# Mutants of a minibinder against 3-isopropylmalate dehydratase small subunit 1

The target was 3-isopropylmalate dehydratase small subunit 1.

Target sequence: MIRGRVWKFGDNISTDHIAPGRYFHLRNNLEELAKHVLEDAMEDFAKKVQKGDIIVAGKNFGLGSSREHAARIIKIAGVSCIVAKSFARIFYRNAINVGLPVIELKEVDEINQGDELEIDLENGVLKNLTTGKEYRFTPIPKFLLEILKEDGIVNYLKKHGSFPKV

Starting binder sequence: MDFTEMTYDQKLEKLLAAWMDRFDELYNEWMANGKDPADKAKIDAHFAEMNAILRGIVAEYEAQ

Predicted structure:
């Protein structure tokens, strides 16, 4: 059960917004790079985000170049889940692979900055505790949930000695 | 797959990338074809191939 405060973003949050190119020199120091996460979309986000907080965004979250570390620095910053109207496919896969839950929800426009959400990934239920509204989403496939439970695919492979069964 | 001059963790990350790229293609085809058993068999074959490579990486590491 995921529970946290909403940080609301718009459409088309790119990998350049998530991991600004001017910080390319930090690509091998992800803890430092994470201190600048989403800086070009919301200046104080990295300073104010708290462990467990939830990103809610519009269409095409994670579009742009294939930057594997974009999902990882969001996770390092303490984000527990990203809820978006849609994701760039490579970003979605990178998020699962680093143990960061991502869900698609069309009703994101009904969720506002500062709302508190409770998310049941297994059952595909999102509750907005601030508004009292409840939404259903397509649950993450069980084999991908197994990757998330191990905090990412590298950890999964080291623990299980095999790729997850479909 | 070429693992020359890679650490154990680097080999695992390279194998992951190869697994996921091909798995995405096969999974999308399986869903688009109404979960056809023939498409599932391709997924199972990919899984078996990647696991065989994984076992080789682990065996090499444990021999050190």
């Amino acid at each position: 059960m995921i529970r946290g405060r909403v940080w609301k973003f718009g459409d088309n949050i790119s990998t350049d917004h998530i991991a600004p190119g001017r910080y390319f020199h930090l690509r091998n120091n992800l803890e430092e790079l994470a201190k600048h996460v989403l800086e070009d979309a919301m200046e104080d986000f990295a300073k104010k985000v708290q462990k467990g907080d939830i990103i809610v965004a519009g269409k095409n979250f994670g579009l742009g170049s294939s930057r594997e570390h974009a999902a990882r620095i969001i996770k390092i910053a303490g984000v527990s889940c990203i809820v978006a109207k849609s994701f760039a496919r490579i970003f979605y896969r990178n998020a699962i692979n680093v143990g960061l839950p991502v869900i698609e929800l069309k009703e994101v426009d009904e969720i506002n900055q500062g709302d508190e959400l409770e998310i049941d990934l297994e059952n595909g239920v999102l509750k907005n505790l601030t508004t009292g509204k409840e939404y259903r989403f397509t649950p993450i496939p069980k084999f991908l949930l197994e990757i998330l439970k191990e905090d990412g695919i590298v950890n999964y492979l080291k623990k299980h000695g095999s790729f997850p069964k479909v | 797959m070429d693992f020359t001059e890679m650490t154990y963790d680097q080999k695992l990350e390279k194998l992951l990338a190869a697994w996921m790229d091909r798995f995405d293609e096969l999974y999308n085809e399986w869903m688009a074809n109404g979960k056809d058993p023939a498409d599932k068999a391709k997924i199972d074959a990919h899984f078996a191939e990647m696991n065989a490579i994984l076992r080789g990486i682990v065996a090499e590491y444990e021999a050190q």

All structures and binding outcomes were computed, not measured.

## 1. Leucine 12 to methionine and leucine 15 to lysine

In the binder's first helix, Leu12 lay against target Lys158 and Leu15 against target Phe163. Compared with the starting sequence, the binder carrying both mutations showed a large loss of predicted affinity. It could not be placed reliably on the target, so its contacts were unknown. A charged lysine may have been a poor neighbour for the aromatic ring, but neither mutation was tested alone.

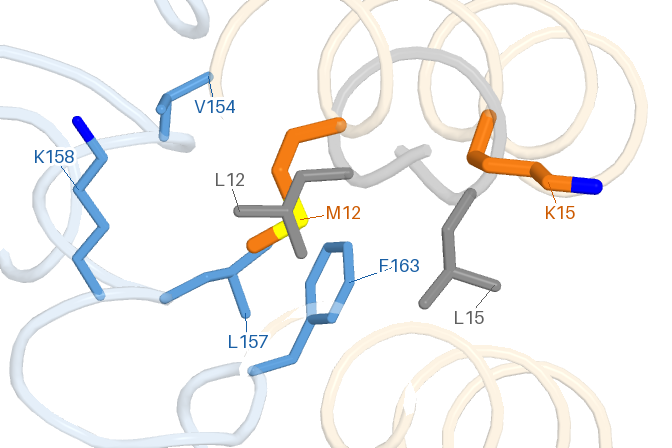
Leucine 12 to methionine and leucine 15 to lysine, with old side chains in gray, new ones in orange, and target Val154, Leu157, Lys158 and Phe163 in blue. Dashes in these pictures mark polar contacts in a single prediction; only those that persist from model to model count as bonds in the text.

## 2. Methionine 20 to phenylalanine and phenylalanine 47 to arginine

Binder Met20 touched target Arg93 and formed a backbone hydrogen bond with it, while Phe47, in the second helix, rested on target Phe163 and Pro164. With both mutations, the modelled complex appeared much more stable, and this mutant became the parent sequence.

Phe20 contacted target Arg93, Asn97 and Ile153. Arg47 hydrogen-bonded to the target backbone at Phe163 and Pro164 and lay along Pro164 and Lys165. The ring's broader packing, arginine's ability to donate hydrogen bonds to a loop backbone, or both could have contributed.

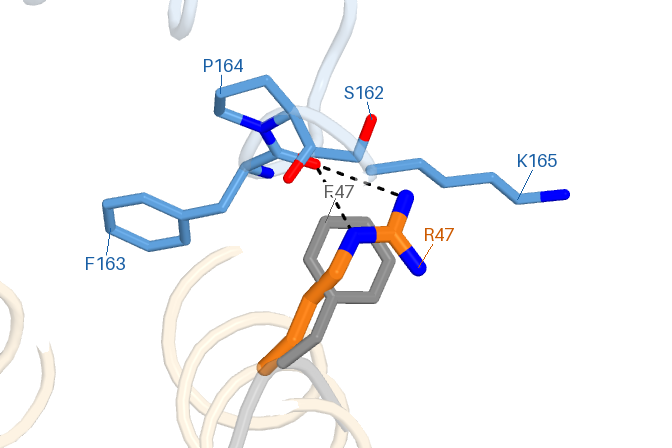
Phenylalanine 47 to arginine, with target Ser162, Phe163, Pro164 and Lys165.

## 3. Tyrosine 27 to glutamine and lysine 40 to phenylalanine

Tyr27, in the binder's first helix, covered target Phe143 and Val166, and Lys40, in the second, also met Val166. The mutations left a far weaker predicted binder than the parent sequence. No dependable binding geometry emerged. Removing an aromatic ring from a hydrophobic patch was a plausible cause, although Phe40 may have shared the blame.

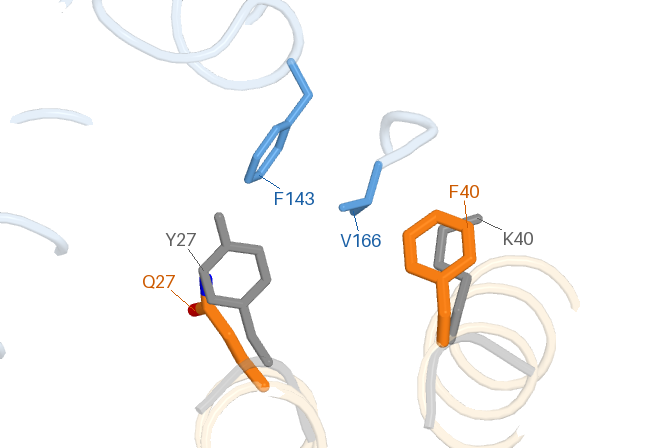
Tyrosine 27 to glutamine and lysine 40 to phenylalanine, superimposed on the parent's pose beside target Phe143 and Val166.

## 4. Aspartate 24 to serine and isoleucine 43 to valine

Binder Asp24 formed a salt bridge with target Arg93, and Ile43 sat against target Val166. The predicted outcome was a loss of affinity. Ser24 made no persistent contact, Val43 only grazed Val166, and binder Lys40 lost its packing there. The shorter side chains probably reached the target less well.

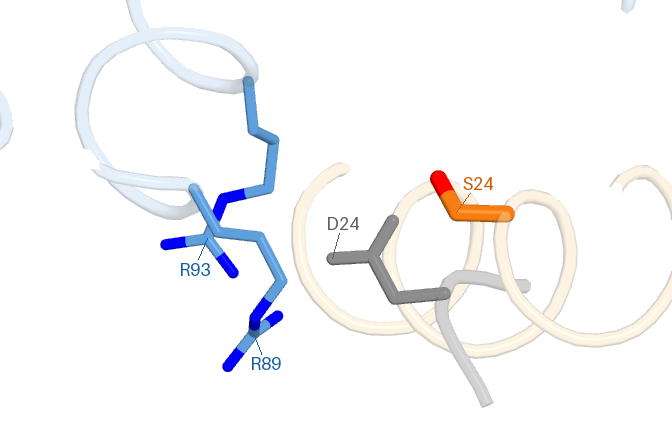
Aspartate 24 to serine, with target Arg89 and Arg93.

## 5. Leucine 15 to glutamine and leucine 54 to valine

Binder Leu15 contacted target Phe163, and Leu54, in the second helix, met target Gly161 and Ser162. Predicted binding worsened with these mutations. Gln15 had no lasting partner, while Val54 shifted to target Leu157 and Phe163. As in mutant 1, a polar residue at position 15 may have been a poor match for Phe163.

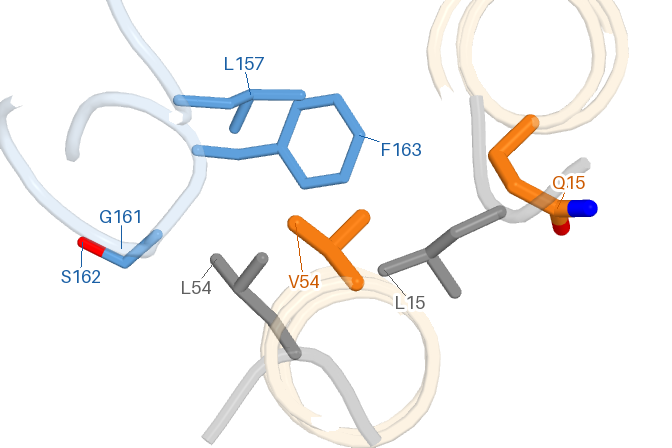
Leucine 54 to valine and leucine 15 to glutamine, with target Leu157, Gly161, Ser162 and Phe163.

## 6. Phenylalanine 23 to valine

Phe23, in the binder's first helix, touched target Phe143 and Val166. The change greatly helped predicted binding, and the mutant became the parent sequence.

Val23 kept only the Phe143 contact, but binder Trp19, one helical turn away, gained target Phe143 and Ile147. Binder Ala17 reached target Arg93, while Phe20 left target Asn97 and Ile153. The smaller side chain probably let the tryptophan settle more fully onto the hydrophobic surface.

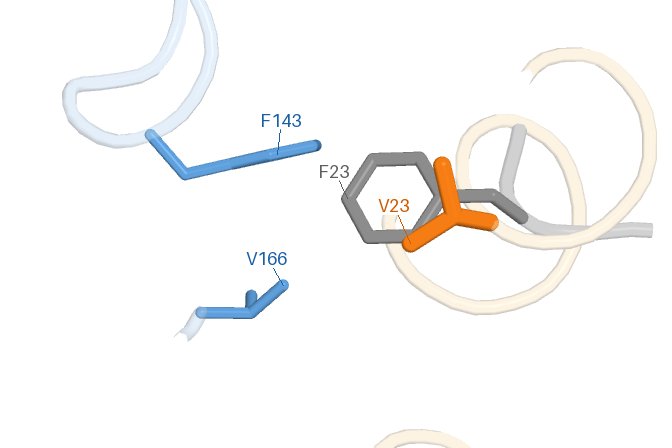
Phenylalanine 23 to valine, with the previous binder superimposed on the new pose beside target Phe143 and Val166.

## 7. Tyrosine 27 to tryptophan and asparagine 51 to tryptophan

Binder Tyr27 spanned target Pro141, Phe143 and Val166, while Asn51 touched target Ser162 and hydrogen-bonded to the Phe163 backbone. Relative to the parent sequence, the mutant showed a loss of predicted affinity. Trp27 no longer reached Val166, and Trp51 covered target Leu157 and Gly161 through Phe163 without the hydrogen bond. The added bulk apparently did not compensate for the lost interactions.

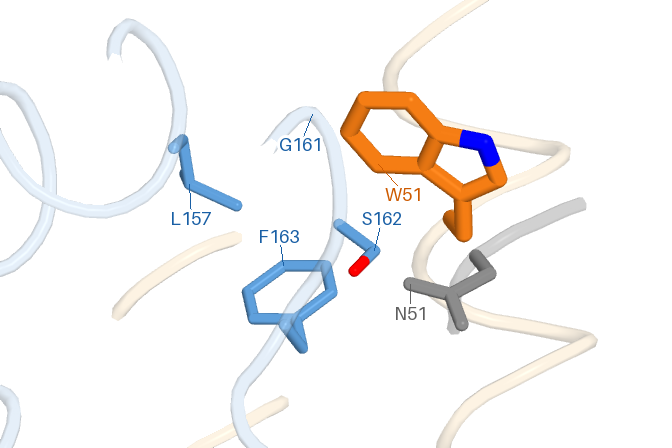
Asparagine 51 to tryptophan, with target Leu157, Gly161, Ser162 and Phe163.

## 8. Leucine 16 to methionine and tyrosine 27 to glutamine

Binder Leu16 rested on target Ile153 and Phe163, and Tyr27 on target Pro141, Phe143 and Val166. Carrying both mutations, the modelled complex appeared far less stable than the parent's.

Met16 met target Arg93, Asn97 and Ile153, and Gln27 lost Pro141. Binder Trp19 and Trp30 parted from target Ile153 and Val166, respectively. Glutamine at position 27 had also accompanied the large loss in mutant 3, which suggested, without proving, that the tyrosine ring mattered.

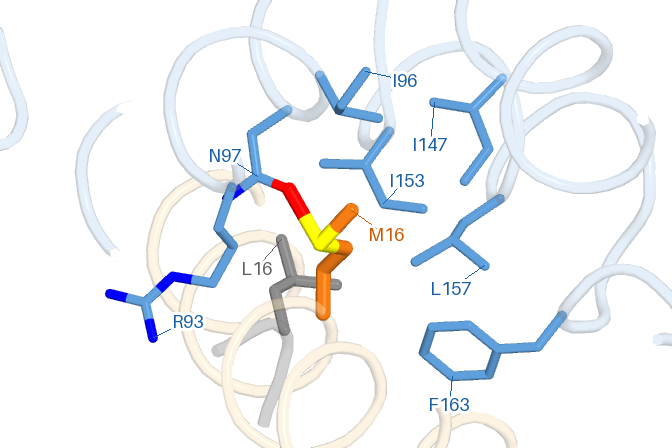
Leucine 16 to methionine, with target residues including Arg93, Asn97, Ile153 and Phe163.

## 9. Lysine 40 to methionine

Binder Lys40 only brushed target Val166. The mutation left an about equally good predicted binder and was not retained. Met40 made fuller contact with Val166, but extra packing on the target's last residue seemed to add little.

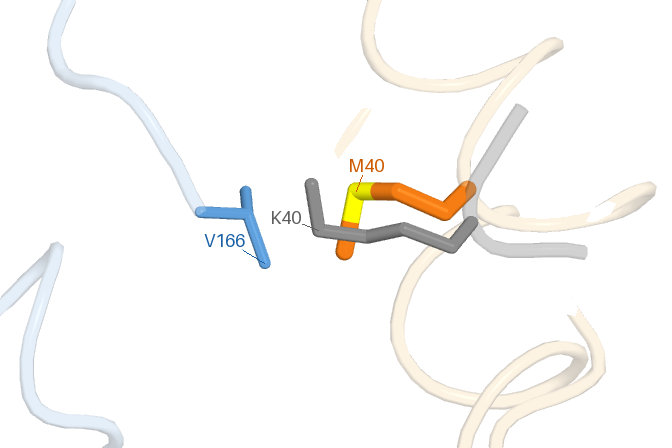
Lysine 40 to methionine, with target Val166.

## 10. Leucine 15 to tyrosine and tyrosine 27 to histidine

Binder Leu15 adjoined target Phe163, and Tyr27 adjoined target Pro141, Phe143 and Val166. The prediction was a loss of affinity. Tyr15 kept Phe163, whereas the smaller, more polar His27 lost Val166. Binder Trp19 also lost target Phe143, and binder Glu13 approached target Glu68. Reduced packing and charge repulsion may both have played a part.

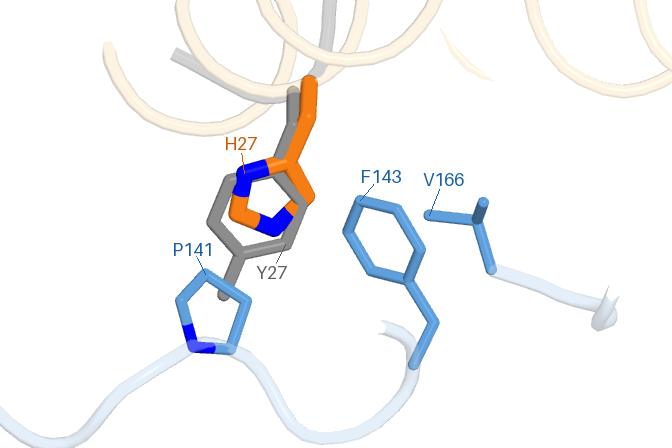
Tyrosine 27 to histidine, with target Pro141, Phe143 and Val166.

## 11. Arginine 47 to tryptophan

Binder Arg47 hydrogen-bonded to target Ser162 and the Phe163 backbone, and lay against Phe163 and Lys165. Predicted binding roughly held with tryptophan, and the parent sequence was kept. Trp47 preserved all but the Ser162 bond, suggesting that positive charge was not required here.

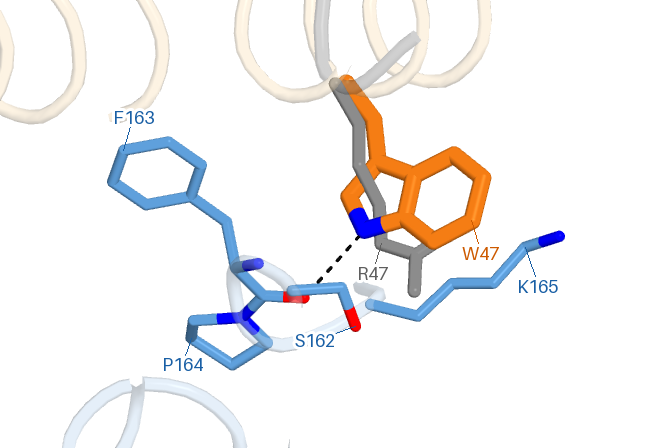
Arginine 47 to tryptophan, with target Ser162, Phe163, Pro164 and Lys165.

## 12. Tryptophan 19 to leucine and aspartate 21 to glutamate

Binder Trp19 sat among target Phe143, Ile147, Ile153, Phe163 and Pro164. Binder Asp21 had a backbone hydrogen bond with target Arg89 and a salt bridge with Arg93. The changes severely hurt predicted binding.

Glu21 retained the salt bridge, but Leu19 found no consistent contact. The likelier cause was therefore the loss of the broad indole ring, which leucine seemed too small to replace.

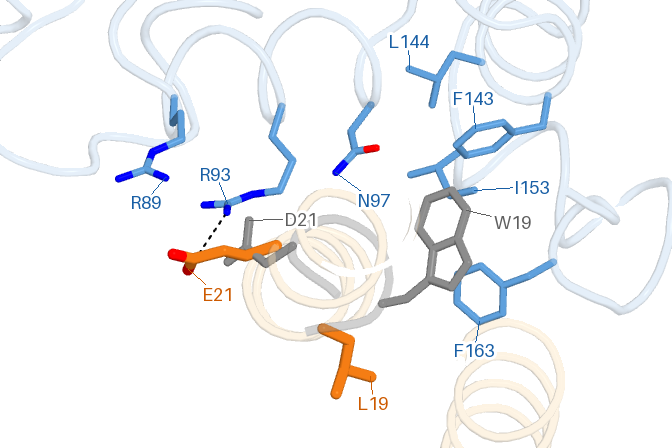
Tryptophan 19 to leucine and aspartate 21 to glutamate, with target residues including Arg89, Arg93, Phe143, Ile153 and Phe163.

## 13. Tryptophan 19 to valine and glutamate 25 to tyrosine

Binder Trp19 occupied the hydrophobic cluster around target Phe143 and Phe163, whereas Glu25 scarcely reached target Arg89. Compared with the parent sequence, the mutant showed a large drop in predicted affinity. Its placement was too uncertain to assign contacts, but the result agreed with a need for a large side chain at position 19.

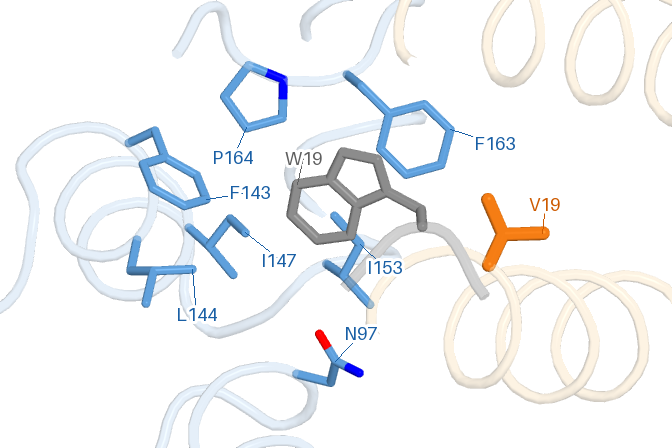
Tryptophan 19 to valine, with target residues including Phe143, Ile147, Ile153, Phe163 and Pro164.

## 14. Aspartate 24 to threonine and arginine 47 to alanine

In this parent, binder Asp24 formed a salt bridge with target Arg89, and Arg47 hydrogen-bonded to target Ser162 and Phe163. With both mutations, the modelled complex appeared about as stable as before, and the parent sequence stood. Thr24 skimmed target Phe143 and Leu144, and Ala47 made no regular contact. The lost polar interactions were perhaps worth little, unless the mutations offset each other.

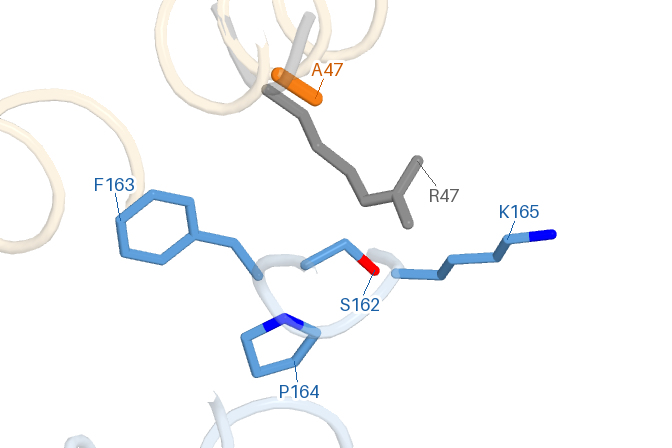
Arginine 47 to alanine, with target Ser162, Phe163, Pro164 and Lys165.

## 15. Leucine 16 to glycine and aspartate 24 to threonine

Binder Leu16 touched target Ile153 and Phe163, and Asp24 paired with target Arg89. The mutations produced a stronger predicted binder, which became the parent sequence.

Gly16 made a backbone hydrogen bond with target Asn97, and Thr24 lightly touched target Leu144. Binder Tyr8 and Asp9 engaged target Lys158, and Leu12 gained target Val154. Although glycine usually destabilizes helices, removing the side chain may have let this one approach more closely. Mutant 14 hinted that threonine was not the main contributor, but neither mutation was isolated.

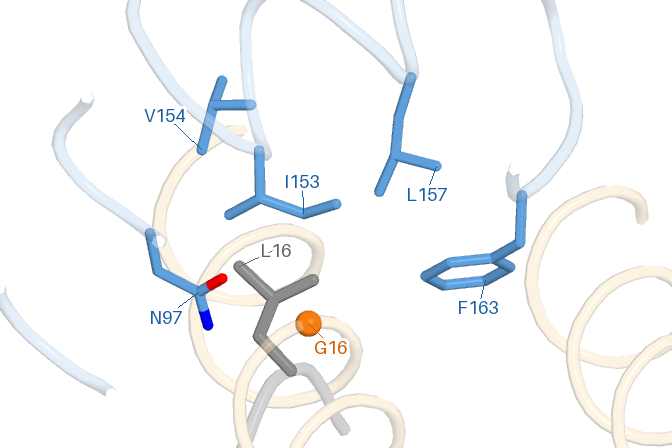
Leucine 16 to glycine, with target Asn97, Ile153, Val154, Leu157 and Phe163.

## 16. Aspartate 9 to glycine and methionine 50 to tyrosine

Binder Asp9 formed a salt bridge with target Lys158, and Met50 lay on target Phe163. Essentially no change in affinity was predicted, and the mutations were not retained. Gly9 made only glancing contact with target Val154, while Tyr50 kept Phe163. The salt bridge seemed dispensable, at least alongside the tyrosine.

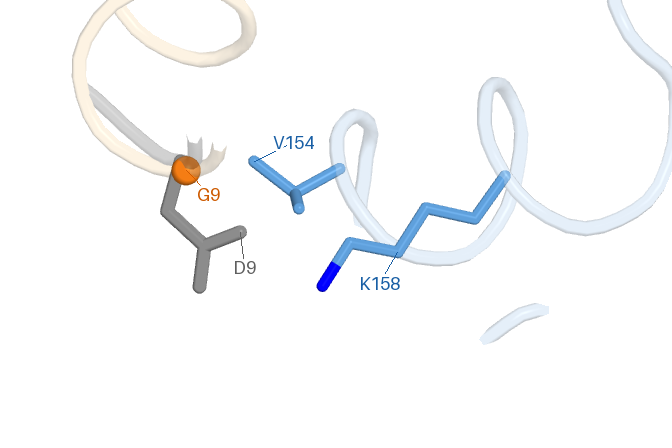
Aspartate 9 to glycine, with target Val154 and Lys158.

## Final sequence and target preferences

Mutant 15 was the best overall, with a confidently modelled interface and much better predicted binding than the start. It carried leucine 16 to glycine, methionine 20 to phenylalanine, phenylalanine 23 to valine, aspartate 24 to threonine and phenylalanine 47 to arginine.

Final binder sequence: MDFTEMTYDQKLEKLGAAWFDRVTELYNEWMANGKDPADKAKIDAHRAEMNAILRGIVAEYEAQ

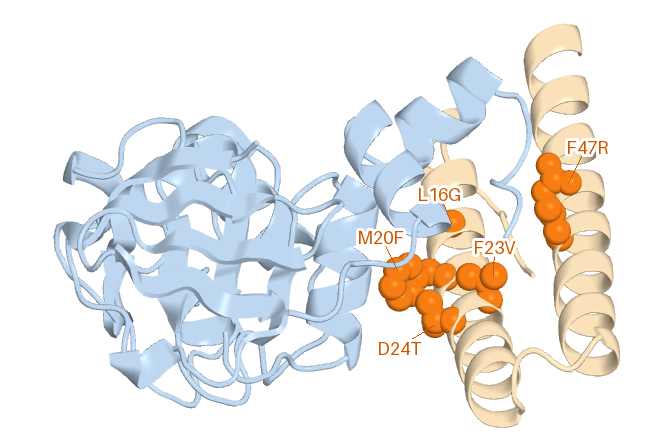
The final complex, with the target in pale blue, the binder in pale orange and side chains that differ from the start as orange spheres.

The predictions favored a hydrophobic binder face centred on Trp19, set among target Phe143, Leu144, Ile147, Ile153, Phe163 and Pro164. They favored small neighbours for it, namely valine at position 23 and, less certainly, glycine at 16. The best design also placed Phe20 against target Tyr92, Arg93, Ile96 and Leu144, and Tyr27 across target Pro141, Phe143 and Val166. Binder Leu15 and Leu54 gave nonpolar cover to target Phe163, binder Asn51 hydrogen-bonded to its backbone, and binder Ile43 met target Val166.

Binder positions 9, 40, 47 and 50 accepted substitutions with little predicted effect. Although the evidence came from paired mutations, the predictions argued against shrinking Trp19, replacing Tyr27 or putting a polar side chain at position 15.